# Substitutions in an antibody Fv designed against a DUF971 domain-containing protein

The target was a DUF971 domain-containing protein from the Bacteroidota/Chlorobiota group.

Target sequence: MHPLNFEQPSPELLAIRWQDETTSTISTTLLRQHCPCTNCRSNAHLIPTNGRSLLTQSMTTIRELVLIGSRQLQIIWEDGHQWGLYSWEMLRTLADQKLPGPEPNPPRRGG

Starting Fv, numbered sequentially along each chain: VH: EVQLVESGGGLVQPGGSLRLSCAASGFTFSAYGMHWVRQAPGKGLEWVGWIFTFDGSTDYADSVKGRFTISADTSKNTAYLQMNSLRAEDTAVYYCARRQLRSVYWGQGTLVTVSS VL: DIQMTQSPSSLSASVGDRVTITCRASQDVSSFLAWYQQKPGKAPKLLIYSGSNLASGVPSRFSGSGSGTDFTLTISSLQPEDFATYYCQQRWGGTGTFGQGTKVEIK

In silico complex, binder last:
């Protein structure tokens, strides 16, 4: 299963239209927090889980998307980080984790 | 620097065939989907089709489906548009394009004229 | 295929004018819409992606708005280099259909 198109409904969201006519929407913060590169996986314990994010706006702003082979997306971030290769399965899994809901609001709009 | 260069355009008779090439440089060719877009003289843009260079998947506009075939040779960093059973309405400037979220890179275009 | 209808097909304007071009899709395309500028003899140039985001290097006088079926491209203060033909393109389906174009001419 591969993507048809990528778009950003807002600077904080990546939307993916899939070949099976479904759409995934993933926050750019979640994408950066789960960057699969070796360095980010090695430092996964440094990813904020307590609501006090160390991620700046430039770290969660997408500069460019690059398709790598038939199965992976490279995200180039505005801070220059570009070493994460996201599989299609990973992208669909991340989209399922971030379900919209009225529960205790996470940090909302703020930039 | 990203560059796309189309070639292979020319004059061909109705019912004939022609193969266009799009030579790519300045980027990892296998990492991108490649699109063909045409523009008849004095008319608007018409999307023709595309190829996912990494798995060879293709799709086409209804107006060309069954007559046109898009392929790629990653060893040559080149995409191809094979046009068969050409008709007068296929007369156009043909562009190849690399499309991504925030950018689109276009070639200069190559003219195909289908005329008796 | 998803049909894209632009309005107007042409317009005349003066430098400094505010110009508005609309694009309507035959079905909901969410925010999967791009705007292009094309000058005679040149390949198109991407202006707006995802309905409202400026492409790299595009002046801030260009803006896009809308989602679903109705989209608008606005040029807040027309400049001499903005006289061109403008196209919308849907990116929702597997095919990427264009609107018929809007020619912006000097008055």
């Amino acid at each position: 299963m591969h993507p048809l198109n990528f778009e950003q409904p807002s600077p904080e969201l990546l939307a993916i239209r899939w070949q099976d006519e479904t759409t995934s929407t993933i926050s750019t913060t979640l994408l950066r927090q789960h960057c699969p590169c070796t360095n980010c996986r090695s430092n996964a314990h440094l990813i904020p889980t307590n609501g006090r994010s160390l991620l700046t706006q430039s770290m969660t702003t997408i500069r460019e998307l690059v398709l790598i082979g038939s199965r992976q997306l490279q995200i180039i971030w505005e801070d220059g980080h570009q070493w994460g290769l996201y599989s299609w399965e990973m992208l669909r899994t991340l989209a399922d984790q971030k379900l919209p809901g009225p529960e205790p609001n996470p940090p909302r709009r703020g930039g | 620097e990203v560059q796309l260069v189309e070639s292979g355009g020319g004059l061909v008779q109705p019912g004939g065939s022609l193969r266009l090439s799009c030579a790519a440089s300045g980027f990892t060719f296998s990492a991108y989907g490649m699109h063909w877009v045409r523009q008849a003289p004095g008319k608007g843009l018409e999307w023709v089709g595309w190829i996912f260079t990494f798995d060879g998947s293709t799709d086409y506009a209804d107006s060309v489906k069954g007559r046109f075939t898009i392929s790629a040779d990653t060893s040559k960093n080149t995409a191809y548009l094979q046009m068969n059973s050409l008709r007068a309405e296929d007369t156009a400037v043909y562009y190849c394009a690399r499309r991504q979220l925030r950018s689109v890179y276009w070639g200069q275009g190559t003219l195909v004229t289908v005329s008796s | 295929d998803i049909q894209m209808t632009q309005s107007p097909s042409s317009l005349s304007a003066s430098v400094g004018d505010r110009v508005t071009i609309t694009c309507r899709a035959s079905q909901d395309v969410s925010s999967f819409l791009a705007w292009y500028q094309q000058k005679p003899g040149k390949a198109p140039k991407l202006l707006i992606y995802s309905g409202s985001n400026l492409a790299s290097g595009v002046p801030s006088r260009f803006s896009g708005s809308g989602s679903g079926t109705d989209f608008t491209l606005t040029i807040s203060s027309l400049q001499p280099e903005d006289f061109a033909t403008y196209y919308c393109q849907q990116r929702w389906g597997g095919t990427g259909t264009f609107g018929q174009g809007t020619k912006v001419e000097i008055k």

All structures and effects were computed rather than measured, by predicting each complex and comparing the modelled interfaces.

## Heavy-chain Gln100→Asn

Heavy-chain Gln100→Asn was disfavored by the calculation. In the starting design, this CDR-H3 glutamine rested against target Glu64. Asparagine keeps the amide but is one carbon shorter, so it may have lacked the reach, although the variant gave no reliable binding geometry in which to check. The starting sequence remained the working design.

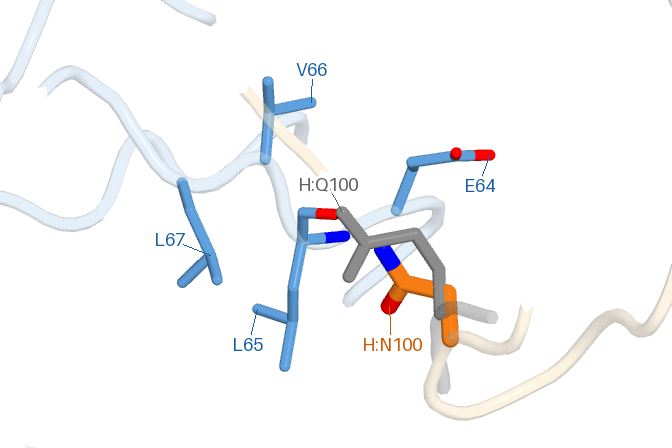
Heavy-chain Gln100→Asn beside target Glu64 to Leu67, with the old side chain gray, the new one orange and target residues blue. Throughout, dashed lines are the polar contacts of just the one model drawn; some don't hold up in repeat predictions, and the text doesn't count them.

## Light-chain Ser31→Gly

The predicted effect of light-chain Ser31→Gly was negative. This CDR-L1 serine only grazed target Glu7, Gln8 and Pro9, yet the glycine variant could not be placed with confidence. Such light contacts explain little, though glycine may have made the loop more flexible. Serine stayed.

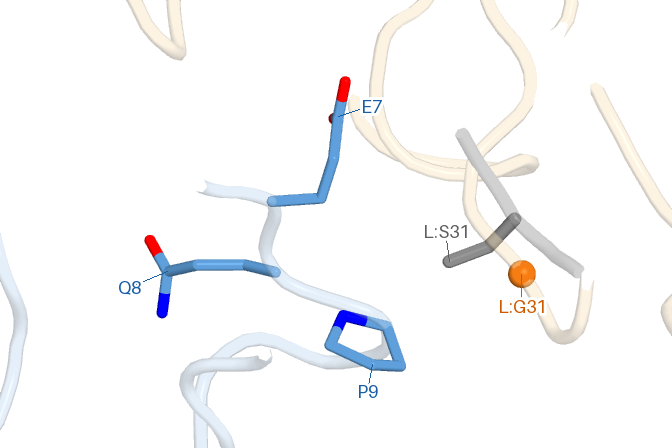
Light-chain Ser31→Gly near target Glu7, Gln8 and Pro9.

## Light-chain Arg91→Leu

Light-chain Arg91→Leu was expected to help. The CDR-L3 arginine had formed a salt bridge with target Glu7 and a backbone hydrogen bond to target Asn5. Leucine kept the hydrogen bond and lay against Asn5.

Heavy-chain Arg99 gave up its own bond to Asn5 and took over the salt bridge, while heavy-chain Arg98 paired with target Glu64. Light-chain Gly93 also lost its bond to Asn5. With another partner available for Glu7, a long cation at position 91 was apparently unnecessary. The variant became the working design.

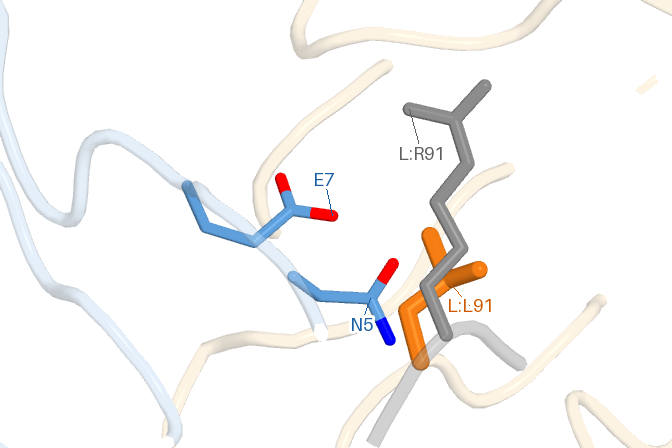
Light-chain Arg91→Leu with target Asn5 and Glu7.

## Heavy-chain Ser57→Asp

The calculation was essentially indifferent to heavy-chain Ser57→Asp. The CDR-H2 serine had no consistent contact with the target, whereas aspartate hydrogen-bonded to target His2 and Gln19. New polar bonds can be offset by the cost of stripping water from a charged group, which may have happened here. The working design was unchanged.

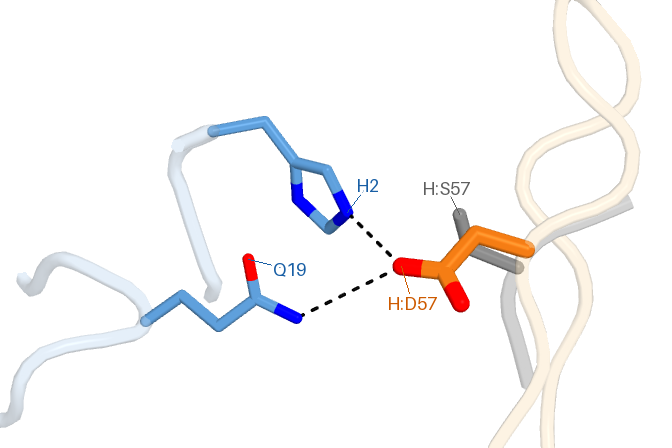
Heavy-chain Ser57→Asp with target His2 and Gln19.

## Heavy-chain Thr53→Asp

For heavy-chain Thr53→Asp, the predicted effect was positive. Threonine had made no lasting contact from this CDR-H2 position, and aspartate merely brushed target Ser70.

The larger changes were nearby. Heavy-chain Tyr32 and Phe52 settled against Ser70, and heavy-chain Trp50 against target Leu4. Hydrogen bonds from heavy-chain Ala31 to target Leu67 and from Tyr32 to target Glu64 were lost. The benefit probably came from this reseating of the loops. Asp53 was carried forward.

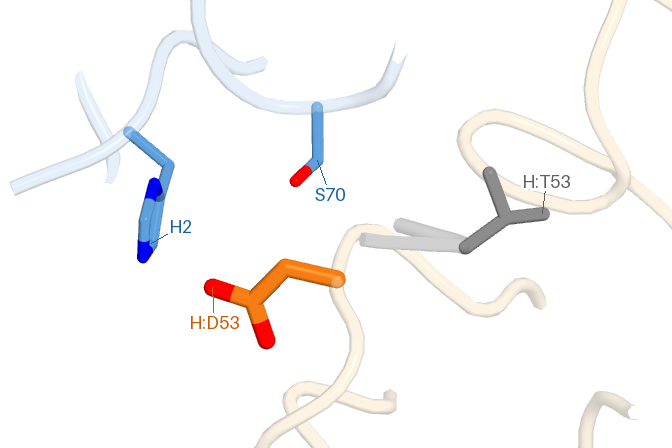
Heavy-chain Thr53→Asp near target His2 and Ser70, with the old binder laid onto the new pose.

## Heavy-chain Ser57→Asp/Gln100→Leu

Heavy-chain Ser57→Asp/Gln100→Leu was favored by the calculation. Asp57 again bonded to target His2 and Gln19. Where Gln100 had leaned on target Glu64, leucine nestled against target Phe6, Leu65 and Val66, a nonpolar patch well suited to it. Heavy-chain Tyr32 and Phe52 lost contact with target Ser70.

Leu100 was the likelier source of the gain, since Asp57 alone had been neutral, but that comparison predated Asp53 and leucine was not tested alone. Both substitutions entered the working design.

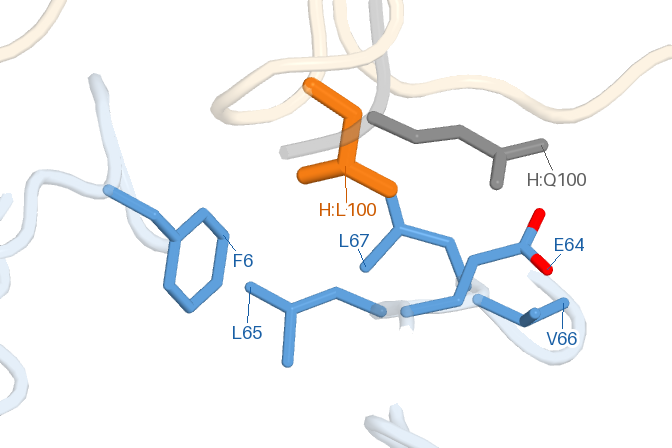
Heavy-chain Gln100→Leu with target Phe6 and Glu64 to Leu67.

## Heavy-chain Phe52→Asn

Heavy-chain Phe52→Asn was expected to hurt greatly. The CDR-H2 ring had covered target His2 and Pro3, which the small, polar asparagine hardly reached. Heavy-chain Asp57 lost its bond to His2, and heavy-chain Leu100 slid from target Phe6 and Leu65 toward Glu64. The ring therefore seemed to steady contacts well beyond its own, and it was retained.

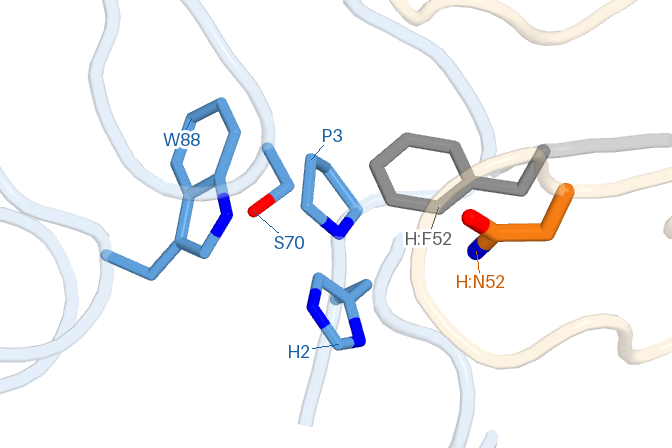
Heavy-chain Phe52→Asn with target His2, Pro3, Ser70 and Trp88.

## Heavy-chain Tyr32→Trp / light-chain Phe32→Met

The calculation strongly disfavored heavy-chain Tyr32→Trp / light-chain Phe32→Met. The CDR-H1 tyrosine had touched target Leu67, and the CDR-L1 phenylalanine had spanned target Asn5, Glu7, Ala15, Ile16 and Arg17. No dependable arrangement emerged for the variant. Either the bulkier tryptophan or the replacement of a flat ring with flexible methionine could have been responsible, and neither was kept.

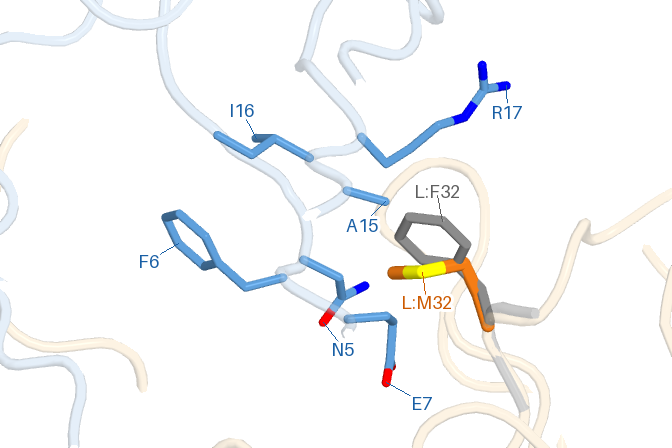
Light-chain Phe32→Met near target Asn5 to Glu7 and Ala15 to Arg17, with the variant laid onto the earlier design's pose.

## Heavy-chain Trp50→Met / light-chain Ser50→Lys

Heavy-chain Trp50→Met / light-chain Ser50→Lys had a strongly negative predicted effect. The tryptophan had lain against target Leu4. The CDR-L2 serine had fitted closely against target Glu7 and Gln8, hydrogen-bonding to Glu7 and to the Gln8 backbone. Lysine might complement the glutamate's charge but is much longer than serine. With the variant's placement uncertain and two residues changed, the cause remained unresolved. Both were discarded.

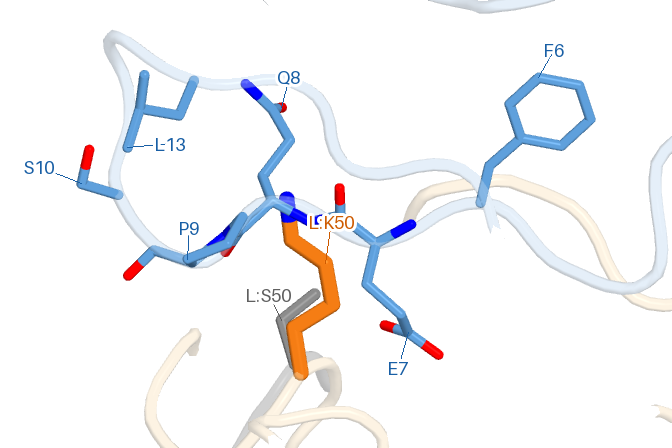
Light-chain Ser50→Lys near target Phe6 to Ser10 and Leu13, with the variant laid onto the earlier design's pose.

## Light-chain Phe32→Trp

Light-chain Phe32→Trp was heavily disfavored. Tryptophan kept the phenylalanine's contacts and added target Phe6, but its neighbors lost theirs: light-chain Ser31 with target Pro9, light-chain Ser50 with target Gln8, and light-chain Trp92 with target Thr23. The larger ring plausibly wedged the surrounding loops away, so phenylalanine stayed.

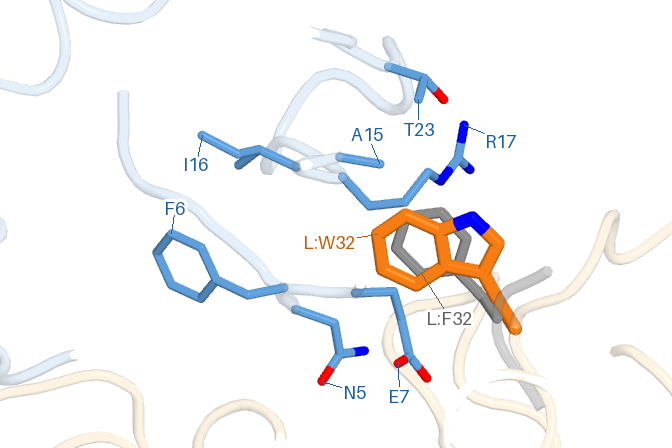
Light-chain Phe32→Trp with target Asn5 to Glu7, Ala15 to Arg17 and Thr23.

## Light-chain Gly94→Asp

Light-chain Gly94→Asp was expected to hurt. Both residues only skimmed target Leu4 from CDR-L3, so the new charge found no partner. Heavy-chain Asp57 lost its bond to target His2, although heavy-chain Phe52 and Asp53 each found a new contact. These changes offered no clear explanation, but the loop may have relied on glycine's backbone freedom. The substitution was dropped.

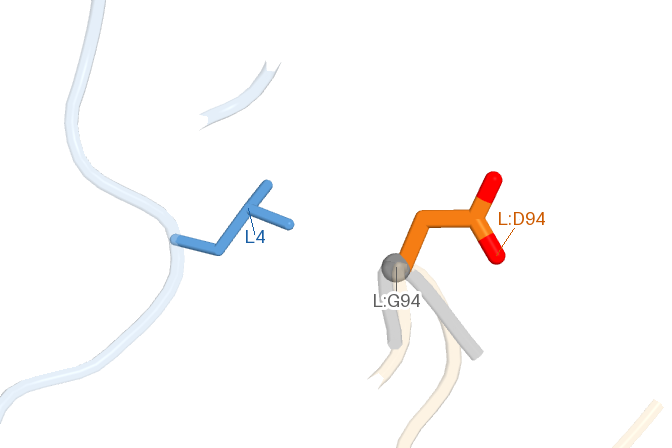
Light-chain Gly94→Asp beside target Leu4.

## Heavy-chain Ser30→Thr/Ser103→Tyr

The predicted effect of heavy-chain Ser30→Thr/Ser103→Tyr was markedly negative. Thr30 in CDR-H1 made a faint new contact with target Gly69, and Tyr103 in CDR-H3 pressed against target Glu64, which serine had only grazed. Light-chain Ser31 lost touch with target Pro9. These modest changes did not account for so large a penalty, and both serines remained.

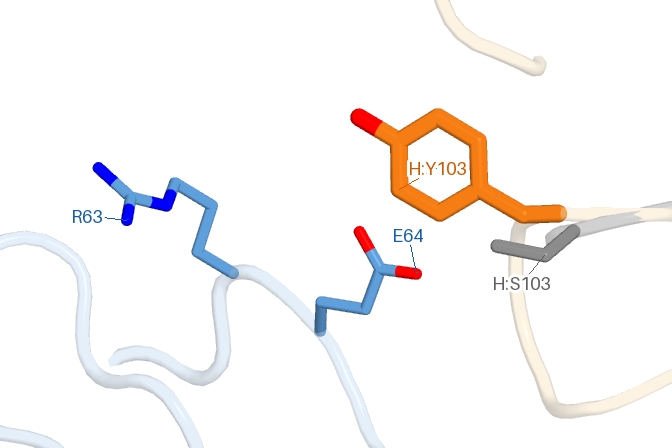
Heavy-chain Ser103→Tyr with target Arg63 and Glu64.

## Heavy-chain Asp57→Thr / light-chain Phe32→Tyr

Heavy-chain Asp57→Thr / light-chain Phe32→Tyr was expected to hurt badly, and the model found no convincing fit. The pair removed the carboxylate that bonded to target His2 and Gln19 and added a hydroxyl to the ring lying over target Asn5, Glu7 and Ala15 to Arg17. Crowding at the ring would agree with the tryptophan result, but the two effects could not be separated. The working design stood.

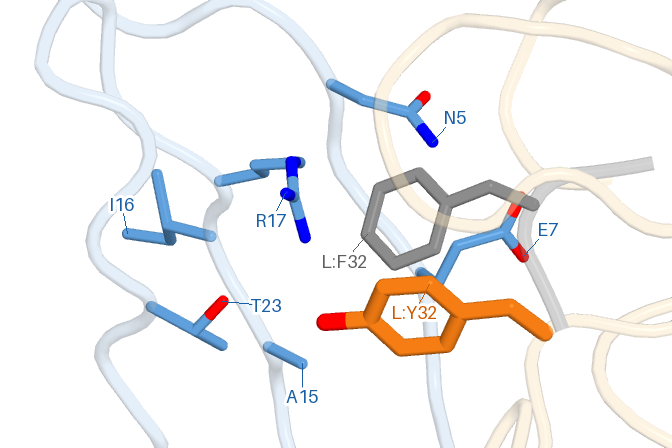
Light-chain Phe32→Tyr with target Asn5, Glu7, Ala15 to Arg17 and Thr23.

## Light-chain Ser50→Glu

The calculation came out strongly against light-chain Ser50→Glu. The variant had no trustworthy placement, but glutamate would have brought a negative charge beside target Glu7 and replaced the hydroxyl in the serine's hydrogen-bond network. Since the lysine-containing pair had also fared poorly, size may have mattered as well as charge. Serine was kept.

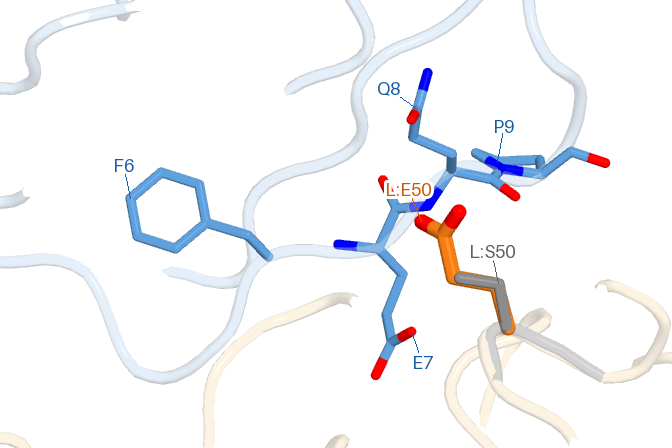
Light-chain Ser50→Glu near target Phe6 to Pro9, with the variant laid onto the earlier design's pose.

## Heavy-chain Gly33→Met / light-chain Leu91→Ser

Heavy-chain Gly33→Met / light-chain Leu91→Ser was favored by the calculation. Methionine reached target Leu67 from a CDR-H1 position that had made no regular contact. Serine preserved the leucine's interactions with target Asn5 and added a hydrogen bond to target Glu7. Heavy-chain Phe52 regained target Ser70, while light-chain Trp92 left target Thr23. Either the nonpolar contact or the added bond could have supplied the gain, and both substitutions joined the working design.

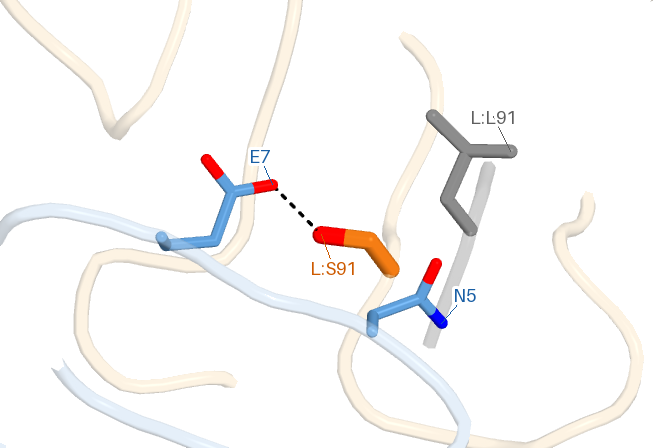
Light-chain Leu91→Ser with target Asn5 and Glu7.

## Heavy-chain Phe52→Leu/Arg102→Tyr

Heavy-chain Phe52→Leu/Arg102→Tyr had a negative predicted effect. Phenylalanine had touched target His2, Pro3, Ser70 and Trp88, whereas leucine met only His2 and Gln19. In CDR-H3, tyrosine bonded to the backbone of target Arg63 and Glu64, where arginine had bonded to that of Ile62 and Arg63.

The binder also shifted, drawing heavy-chain Tyr32 toward target Leu4 and Phe6 and taking heavy-chain Met33 off target Leu67. Loss of the ring was a plausible cause, though not an isolated one. Neither substitution was adopted.

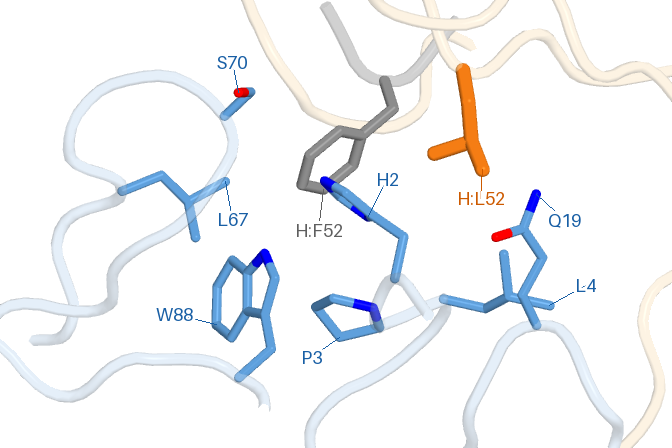
Heavy-chain Phe52→Leu with target His2 to Leu4, Gln19, Leu67, Ser70 and Trp88.

## Heavy-chain Leu100→Glu

Heavy-chain Leu100→Glu was sharply disfavored. Leucine had sat among target Phe6, Leu65, Val66 and Leu67. Glutamate gave up those contacts and placed its charge close to target Glu64, while heavy-chain Met33 moved from Leu67 to target Leu4. Repulsion and lost nonpolar burial probably both contributed, and leucine was retained.

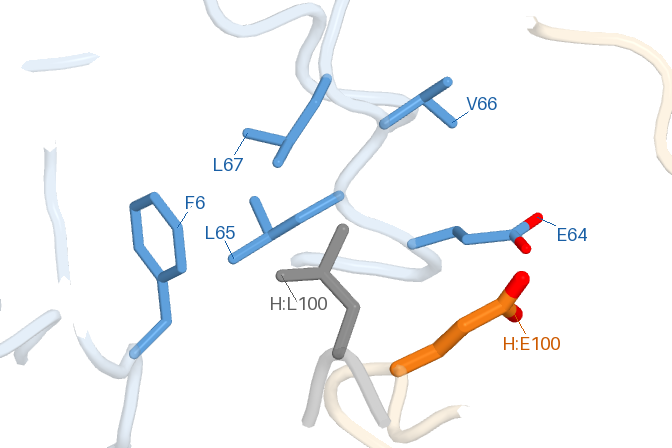
Heavy-chain Leu100→Glu with target Phe6 and Glu64 to Leu67.

## The resulting design

The best design carried heavy-chain Gly33→Met/Thr53→Asp/Ser57→Asp/Gln100→Leu and light-chain Arg91→Ser. The calculation favored it greatly over the start and modelled its interface with confidence.

Final sequence: VH: EVQLVESGGGLVQPGGSLRLSCAASGFTFSAYMMHWVRQAPGKGLEWVGWIFDFDGDTDYADSVKGRFTISADTSKNTAYLQMNSLRAEDTAVYYCARRLLRSVYWGQGTLVTVSS VL: DIQMTQSPSSLSASVGDRVTITCRASQDVSSFLAWYQQKPGKAPKLLIYSGSNLASGVPSRFSGSGSGTDFTLTISSLQPEDFATYYCQQSWGGTGTFGQGTKVEIK

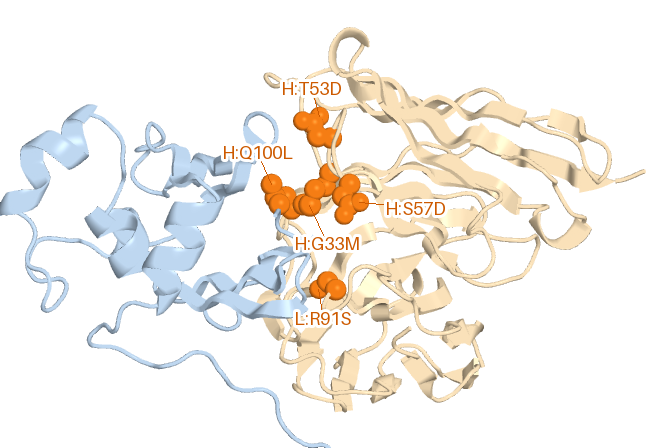
The whole final complex, with the target pale blue, the binder pale orange and side chains that differ from the start as orange spheres.

## What the predictions favored against this target

The predictions favored nonpolar side chains over target Phe6 and Leu65 to Leu67, supplied by heavy-chain Leu100, Leu101 and Met33. They also favored an aromatic ring at heavy-chain 52, against target His2, Pro3, Ser70 and Trp88. Beside it, heavy-chain Trp50 covered target Leu4, Asp53 met Ser70 and Asp57 bonded to target Gln19.

Target Glu7 was the polar center of the interface. In the preferred arrangement, it paired with heavy-chain Arg99 and accepted hydrogen bonds from the small light-chain Ser50 and Ser91. Light-chain Phe32 lay across target Asn5, Glu7, Ala15 and Arg17, and every variant that replaced it fared much worse. Heavy-chain Arg102 bonded to the backbone of target Ile62 and Arg63, and light-chain Trp92 held target Arg17.

The calculations argued against acidic residues at heavy-chain 100 and light-chain 50, next to the target's glutamates, and against asparagine at heavy-chain 52 or 100. They also discouraged extra bulk at light-chain 32, glycine at light-chain 31 and aspartate at light-chain 94. An added contact did not reliably help, especially when neighboring residues lost theirs.